Client: What chemical problem does this site on a RidA family protein from Actinomycetes pose for a binder?

Consultant: Much of it is loop, where greasy side chains lie among acidic, basic and amide groups and exposed backbone, with a polar stretch of helix alongside. A binder has to cover the nonpolar parts without burying polar groups that are left with no partner. The structures and binding outcomes here are all predicted, not measured.

Client: The target sequence is MTLPFSTYRRAGNLVFLSGDVGFDKNGELVAGGLAAETTQTLANIDTKLQDLGLGLADVVSLTCYVTDITDKATMDGAYLEAFQGLPLPTRTTIEVSALPAGLSLEITAVAFDTGR

The starting design, a 93-residue helical minibinder, is SSEEERKKSKKFAKKLKKAIKELEKLLKETKDEDDRKTIENVLKVVKKMLEPVEKNPEEASDILEGFELILYYIYQYNPLPEVREIIREALSD

A model of the two together, with the target as the first chain:
Amino acid sequence: MTLPFSTYRRAGNLVFLSGDVGFDKNGELVAGGLAAETTQTLANIDTKLQDLGLGLADVVSLTCYVTDITDKATMDGAYLEAFQGLPLPTRTTIEVSALPAGLSLEITAVAFDTGR
Amino acid sequence: SSEEERKKSKKFAKKLKKAIKELEKLLKETKDEDDRKTIENVLKVVKKMLEPVEKNPEEASDILEGFELILYYIYQYNPLPEVREIIREALSD
């Protein structure tokens, strides 16, 4: 099986992750709107990083794509909760015209692997 | 082209039908209730894909990337190795 993209690529100590969204392990879009999607998206990113021996604390940069920028405060609440007690990455948030499958949010992440 | 779109949708529908059949078999053979629920949830998701793909095969290509993304999430994150393998086959050429 080969998807037309990598789930991650290493470049030196940097780990570039493909975009993640709020689907759960069964392929269901989580209920609860943007807040729930933010929580699930960051959990998926954390899971992907844990497979590499890393976690959210190792994320140095995020780009967040939302379909409704007027709801950014909702995303921020869930985002800050997920990063509670962790160093915050750099972050850019941009509105896009659409995401597939009724999604409200996609996040791309870059992590730094110190070799811990 | 319209012919290329219909061909892609037909191929995808065939993969989905195979995955559904294998998930249904797995469900019948599974006794653990949490595992059964996981398989049932995946089966529900995959069955929902089939109707749009079959009903409008010349128009389904617009949504195929979204459906493949959903399948990718099941493959990447589902806790049951048998479910992941069934979905991996559906994602393959």

How do they fit together?

Consultant: The binder's helix 3 supplies most of the contacts, reaching from the target's N-terminus across its loop around F23 to its helix at N44 and T47. Binder helix 2 flanks the target's N26 to E28. Every mutation is in the binder and is compared with the reference, the best design so far.

Client: The first round is Y73D, in helix 3. What happens?

Consultant: Predicted binding is weaker. The tyrosine lies against the target's D20, V21 and F23, hydrogen bonding to D20 and the V21 backbone. With aspartate, no reliable complex emerges. Losing the ring and placing a negative charge near D20 are both plausible causes.

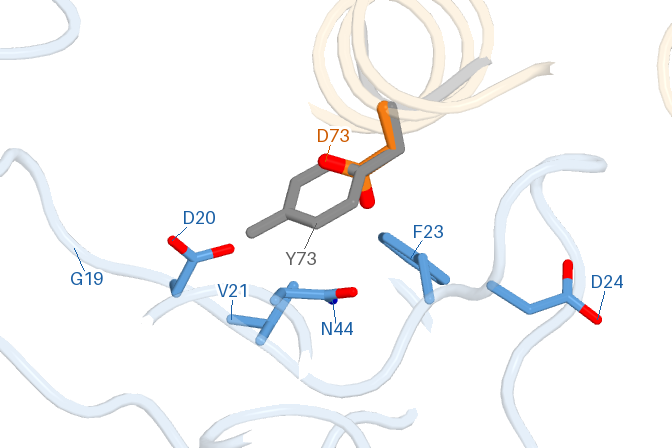
Y73D laid onto the earlier pose near target D20, V21 and F23, with the old side chain gray, the new one orange and target residues blue. Here and below, any dashes link polar atoms that lie close in one sampled model; the discussion ignores those that don't recur across predictions.

Client: What about V45T, in helix 2?

Consultant: Predicted binding is essentially unchanged. Valine rests on the target's G27 and E28. The similarly shaped threonine keeps G27 and trades E28 for a hydrogen bond to the N26 backbone, apparently an even exchange in this design. Valine stays.

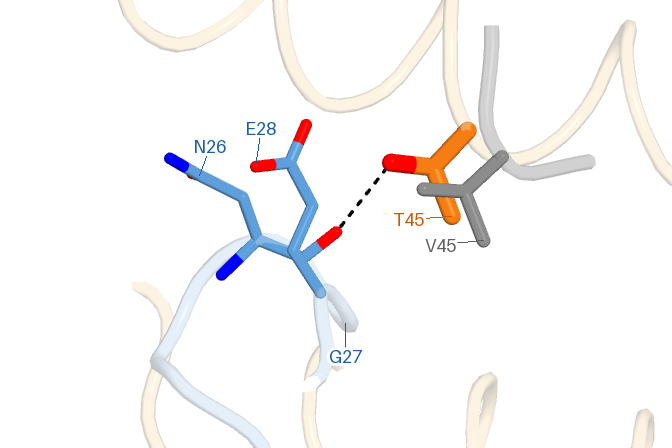
V45T beside target N26, G27 and E28.

Client: And Y73L/Y75I together?

Consultant: The pair is predicted to weaken binding, and the binder's placement becomes uncertain. Leucine cannot make Y73's hydrogen bonds, and isoleucine replaces the ring that covers the target's M1. Greasiness alone seems insufficient, though the two effects cannot be separated.

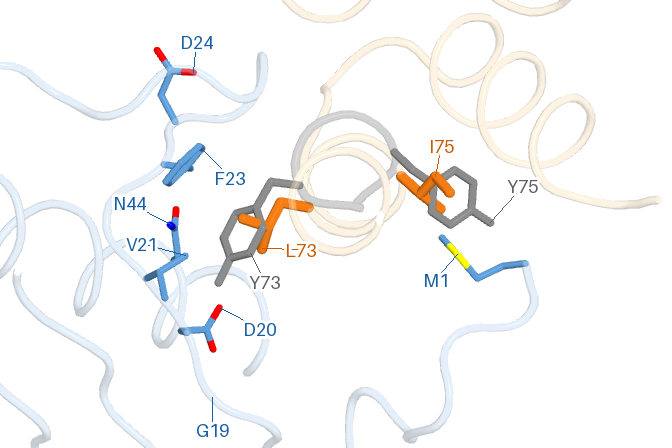
Y73L/Y75I with target M1, D20, V21 and F23.

Client: How does N41K fare, in helix 2?

Consultant: It is predicted to strengthen binding and becomes the reference. Both asparagine and lysine lean on the target's N26, so the contacts do not explain the gain. A long, positive side chain may suit the neighborhood of the target's acidic E28.

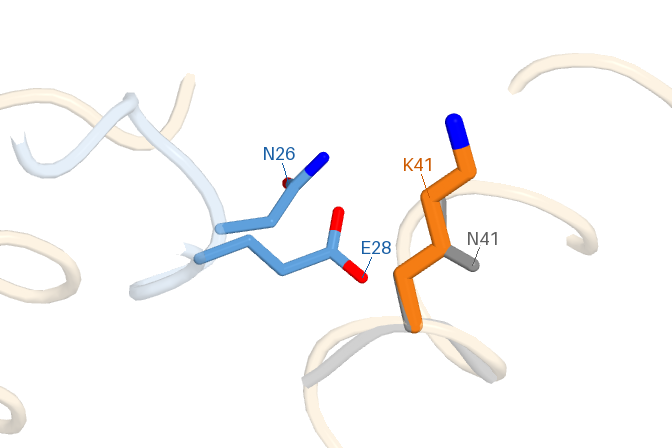
N41K near target N26 and E28.

Client: What does I70N do, in helix 3?

Consultant: Predicted binding weakens, with no dependable docking arrangement. Isoleucine covers the target's F23 and G27. An aromatic ring and a glycine probably offer an amide too little to repay the water it must shed.

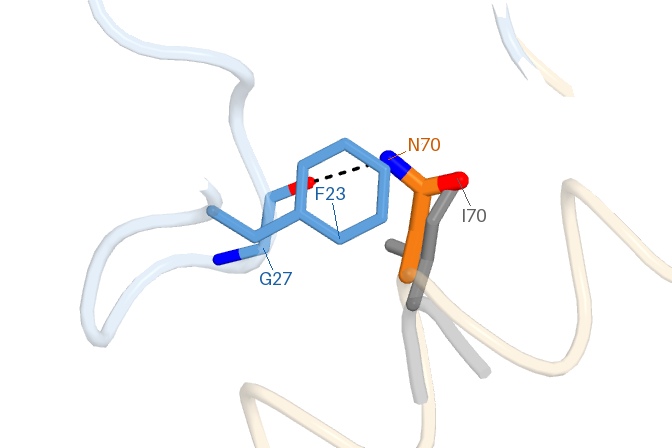
I70N beside target F23 and G27.

Client: And its neighbor, L69V?

Consultant: Predicted binding is about level, so leucine remains. Leucine meets the target's F23, whereas the shorter valine only grazes its L3. That suggests leucine's contact contributes little here.

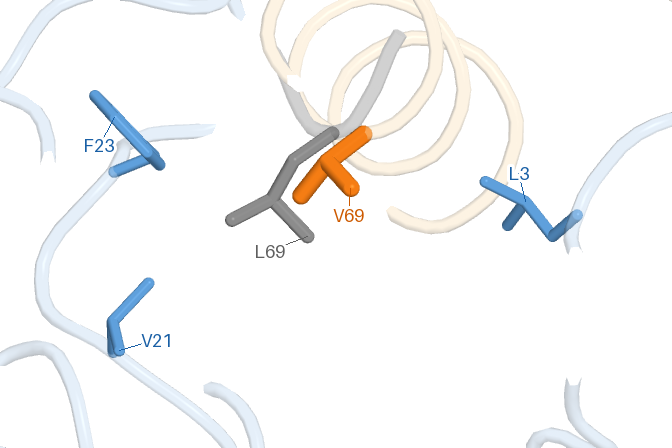
L69V with target L3, V21 and F23.

Client: What comes of L91E, in helix 4?

Consultant: Predicted binding is stronger, and the reference now carries N41K/L91E. Leucine touches the target's M1 and makes a backbone-to-backbone hydrogen bond with T2, while glutamate has no lasting target contact. Elsewhere, binder E65 settles against target P4 and F5, with the F5 contact being new, and binder Y77 gains packing and a hydrogen bond with D51. Binder Y73 lets go of V21 and F23. The benefit may therefore be indirect, through a different seating of helix 3.

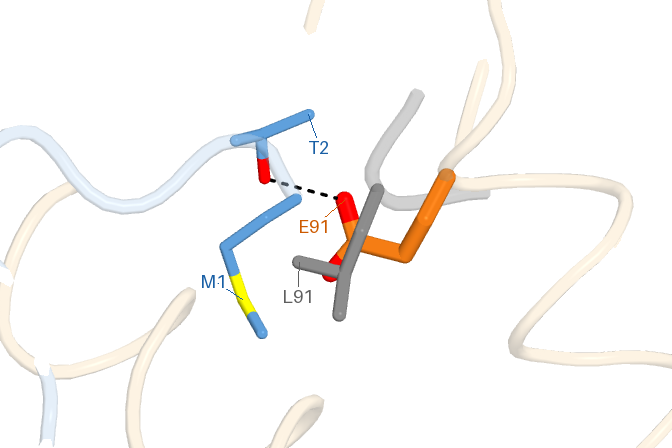
L91E near target M1 and T2.

Client: How about I70P?

Consultant: It makes no appreciable difference to predicted binding and is not adopted. Proline can strain a helix, but its nonpolar ring still covers the target's F23 and G27. Binder Y73 regains F23 while binder E65 leaves P4 and F5, changes that may offset each other.

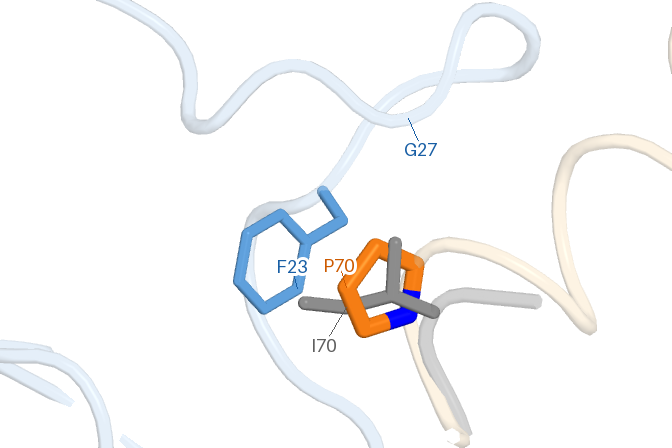
I70P against target F23 and G27.

Client: What does V45T do in this reference?

Consultant: Now it is predicted to weaken binding greatly. As before, threonine keeps the target's G27, drops E28 and bonds to the N26 backbone. But binder K41, which reaches E28 in this reference, loses it too, and binder E65 leaves P4 and F5. New contacts from binder L69, Y72 and Y73 evidently do not compensate. The same swap can cost more once its surroundings change.

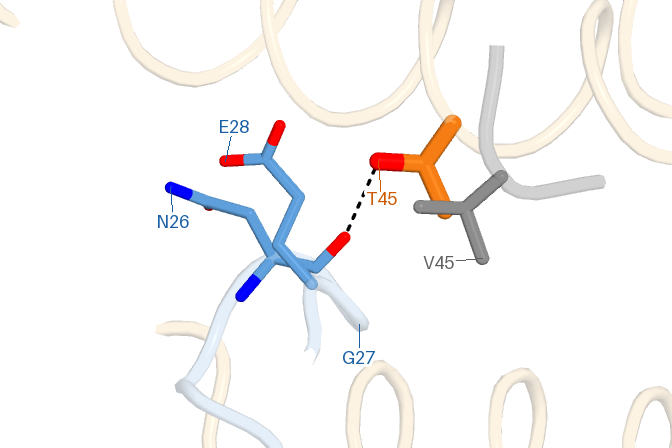
V45T with target N26, G27 and E28.

Client: And Y77F, in helix 3?

Consultant: Predicted binding is weaker. Tyrosine lies along the target's K25, T47 and D51 and hydrogen bonds to D51. Phenylalanine keeps K25 and T47 and picks up K48, but has no hydroxyl for D51. That bond probably matters, although binder K41 and E65 also lose contacts.

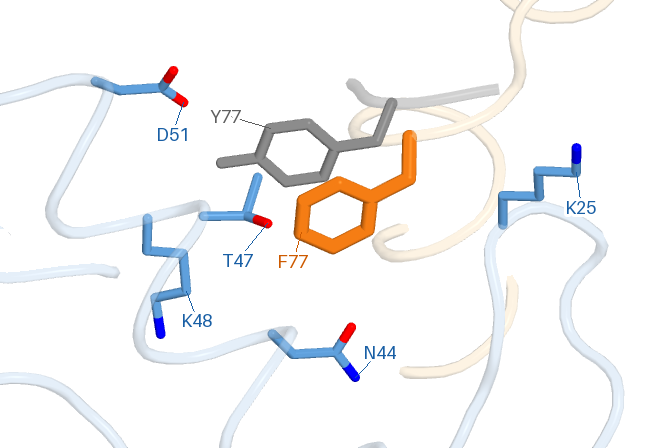
Y77F among target K25, T47, K48 and D51.

Client: What is the result of I74T, in the same helix?

Consultant: Predicted binding is far weaker, and no convincing complex forms. Isoleucine sits against the target's N26 and G27. Glycine's lack of a side chain allows a close approach, and the smaller, more polar threonine probably fills that space poorly.

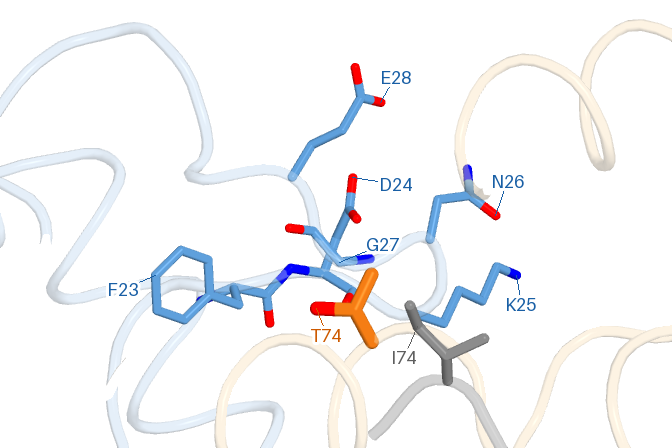
I74T laid onto the earlier pose by target N26 and G27.

Client: What about N78Q, in the loop after helix 3?

Consultant: It is predicted to weaken binding. Both amides hydrogen bond to the target's N26 and the K25 backbone, so the local bonds do not account for it. The extra methylene may nudge the binder: its K41 loses E28 and its E65 loses P4 and F5, while its L69, Y72 and Y73 gain contacts.

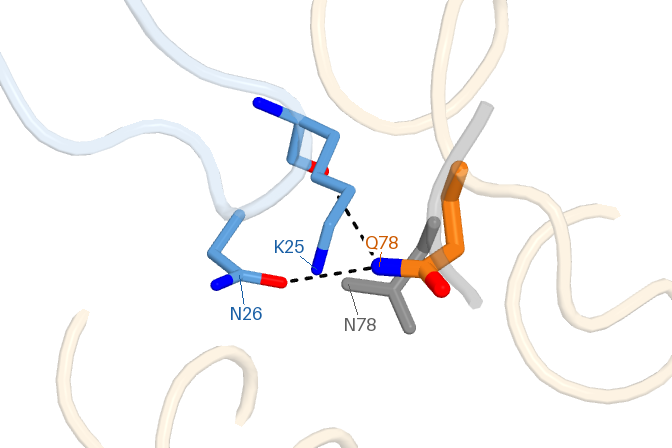
N78Q beside target K25 and N26.

Client: How does L69W/Y73W turn out?

Consultant: The pair is predicted to strengthen binding and joins N41K/L91E in the reference. Leucine only brushes the target's L3, G19 and V21, whereas tryptophan at 69 spreads over F5, V21 and F23, a nonpolar patch well suited to a broad ring. At 73, tryptophan gives up tyrosine's hydrogen bond to D20, keeps N44 and adds K48. This round alone cannot divide the credit.

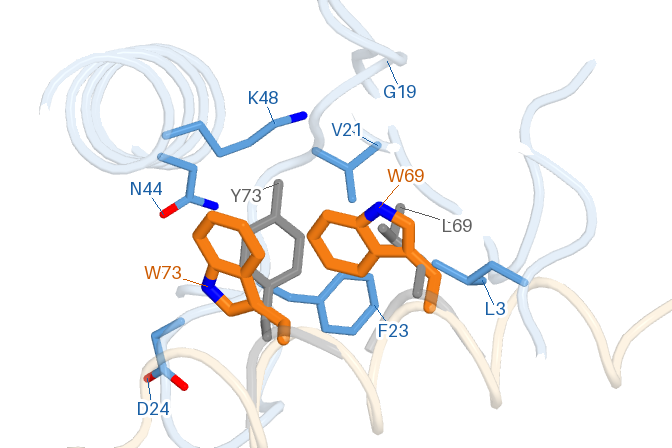
L69W/Y73W with target V21, F23, N44 and K48.

Client: What if W69L then restores the leucine?

Consultant: Predicted binding weakens sharply. Leucine holds the target's F23 but not F5 or V21. Binder W73 takes up contacts with D20 and V21, while binder K41 loses E28 and E65 loses P4 and F5. This isolates W69 as important when W73 is present, probably because it fills the patch. It does not show whether W73 helps.

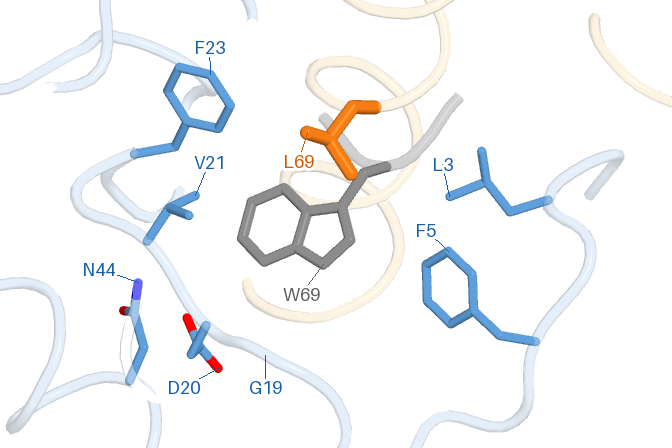
W69L with target F5, V21 and F23.

Client: And K41E?

Consultant: Predicted binding is much weaker, without a trustworthy pose. Lysine lies against the target's N26 and E28, and glutamate would bring like charges together. Lysine beats both asparagine and glutamate here, which fits a preference for positive charge.

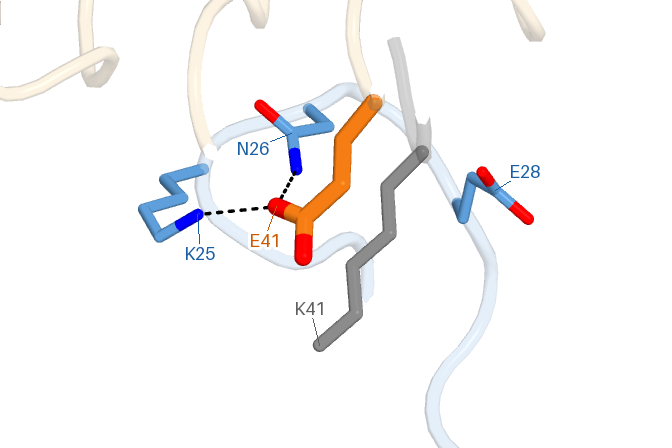
K41E near target N26 and E28.

Client: What follows from E68Q/Y77F, both in helix 3?

Consultant: Together they are predicted to weaken binding substantially. Glutamate's hydrogen bond to the target's T2 gives way to glutamine's glancing contact with T2 and L3. Phenylalanine again keeps K25 and T47 but loses D51, and binder P79 picks up K25. Y77F is unfavorable alone in an earlier design, so E68Q's share is uncertain.

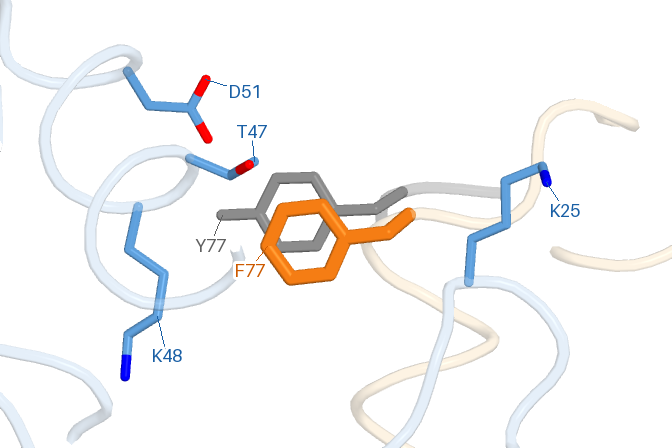
Y77F with target K25, T47 and D51.

Client: How about Y75E/N78S?

Consultant: Predicted binding is far weaker, and the complex is poorly defined. Glutamate puts a charge where a ring covers the target's M1, and serine may be too short to reproduce asparagine's bonds to N26 and the K25 backbone. Either or both could be responsible.

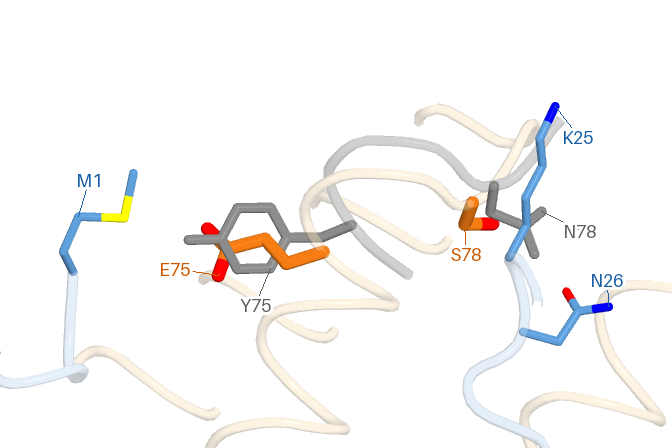
Y75E/N78S near target M1, K25 and N26.

Client: What does I70P do with both tryptophans present?

Consultant: Here it is predicted to weaken binding severely. Proline still touches the target's F23 and G27, but the binder shifts. Its E65 leaves P4 and F5, its E68 loses the bond to T2, and its F12 and E91 meet M1. Proline cannot donate a backbone hydrogen bond, and any resulting distortion may be harder to accommodate beside W69 and W73.

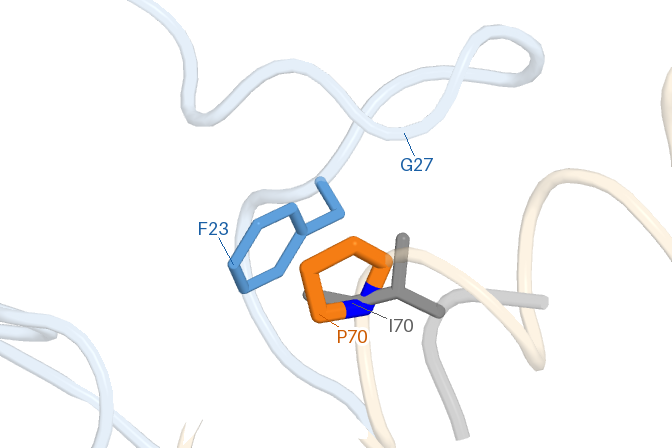
I70P with target F23 and G27.

Client: And T38S, in helix 2?

Consultant: Predicted binding is much weaker. Threonine only skims the target's N26, while serine hydrogen bonds to it. However, binder W69 loses F23, binder E65 loses P4 and F5, and binder W73 gains D20, V21 and F23. The new bond seems to come with a poorer overall fit, though why so small a change causes this is unclear.

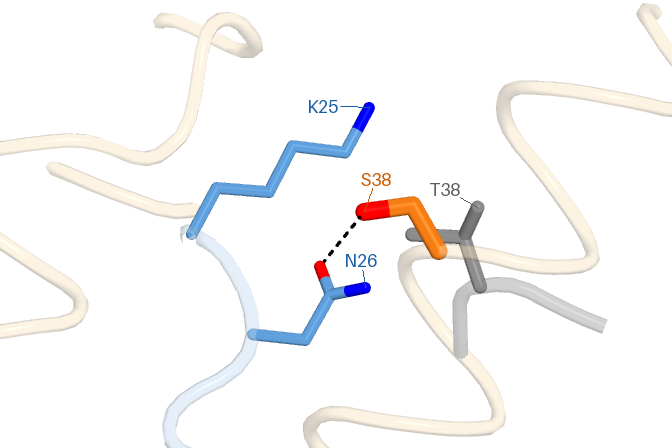
T38S near target K25 and N26.

Client: Which design is best overall?

Consultant: The one carrying N41K/L69W/Y73W/L91E. Its predicted binding is far stronger than the starting design's, and its interface is modelled with confidence.

Its sequence is SSEEERKKSKKFAKKLKKAIKELEKLLKETKDEDDRKTIEKVLKVVKKMLEPVEKNPEEASDILEGFEWILYWIYQYNPLPEVREIIREAESD

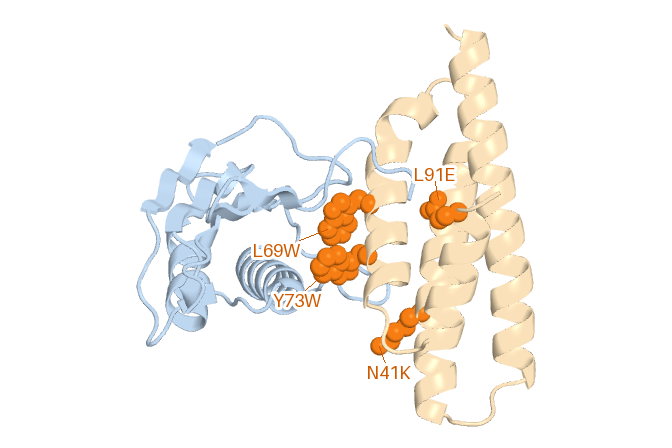
The whole final complex, with the target pale blue, the binder pale orange and the side chains that differ from the start as orange spheres.

Client: So what does this target want from a binder?

Consultant: The predictions favor a helix with a nonpolar core and well-placed polar groups at its edges. At binder position 69 they favor tryptophan over the target's F5, V21 and F23, at least when paired with tryptophan at 73, which lies against N44 and K48. Isoleucines at 70 and 74 suit the target's F23, N26 and G27. Tyrosine at 77 offers a hydroxyl to D51, and asparagine at 78 has a suitable length for N26 and the K25 backbone.

On helix 2, the predictions favor lysine at 41 near the target's E28, valine at 45 and threonine at 38. Glutamate is preferred to leucine at 91, without steady target contact. Binder E68 and Y75 hold the target's N-terminus, but are changed only in pairs, so their individual worth is less certain.

The predictions argue against acids at 41 or 73, small polar residues at 70 or 74, and proline at 70 beside the tryptophans. They also warn against assuming that an added hydrogen bond helps, or that a mutation tolerated in one design will be tolerated in the next.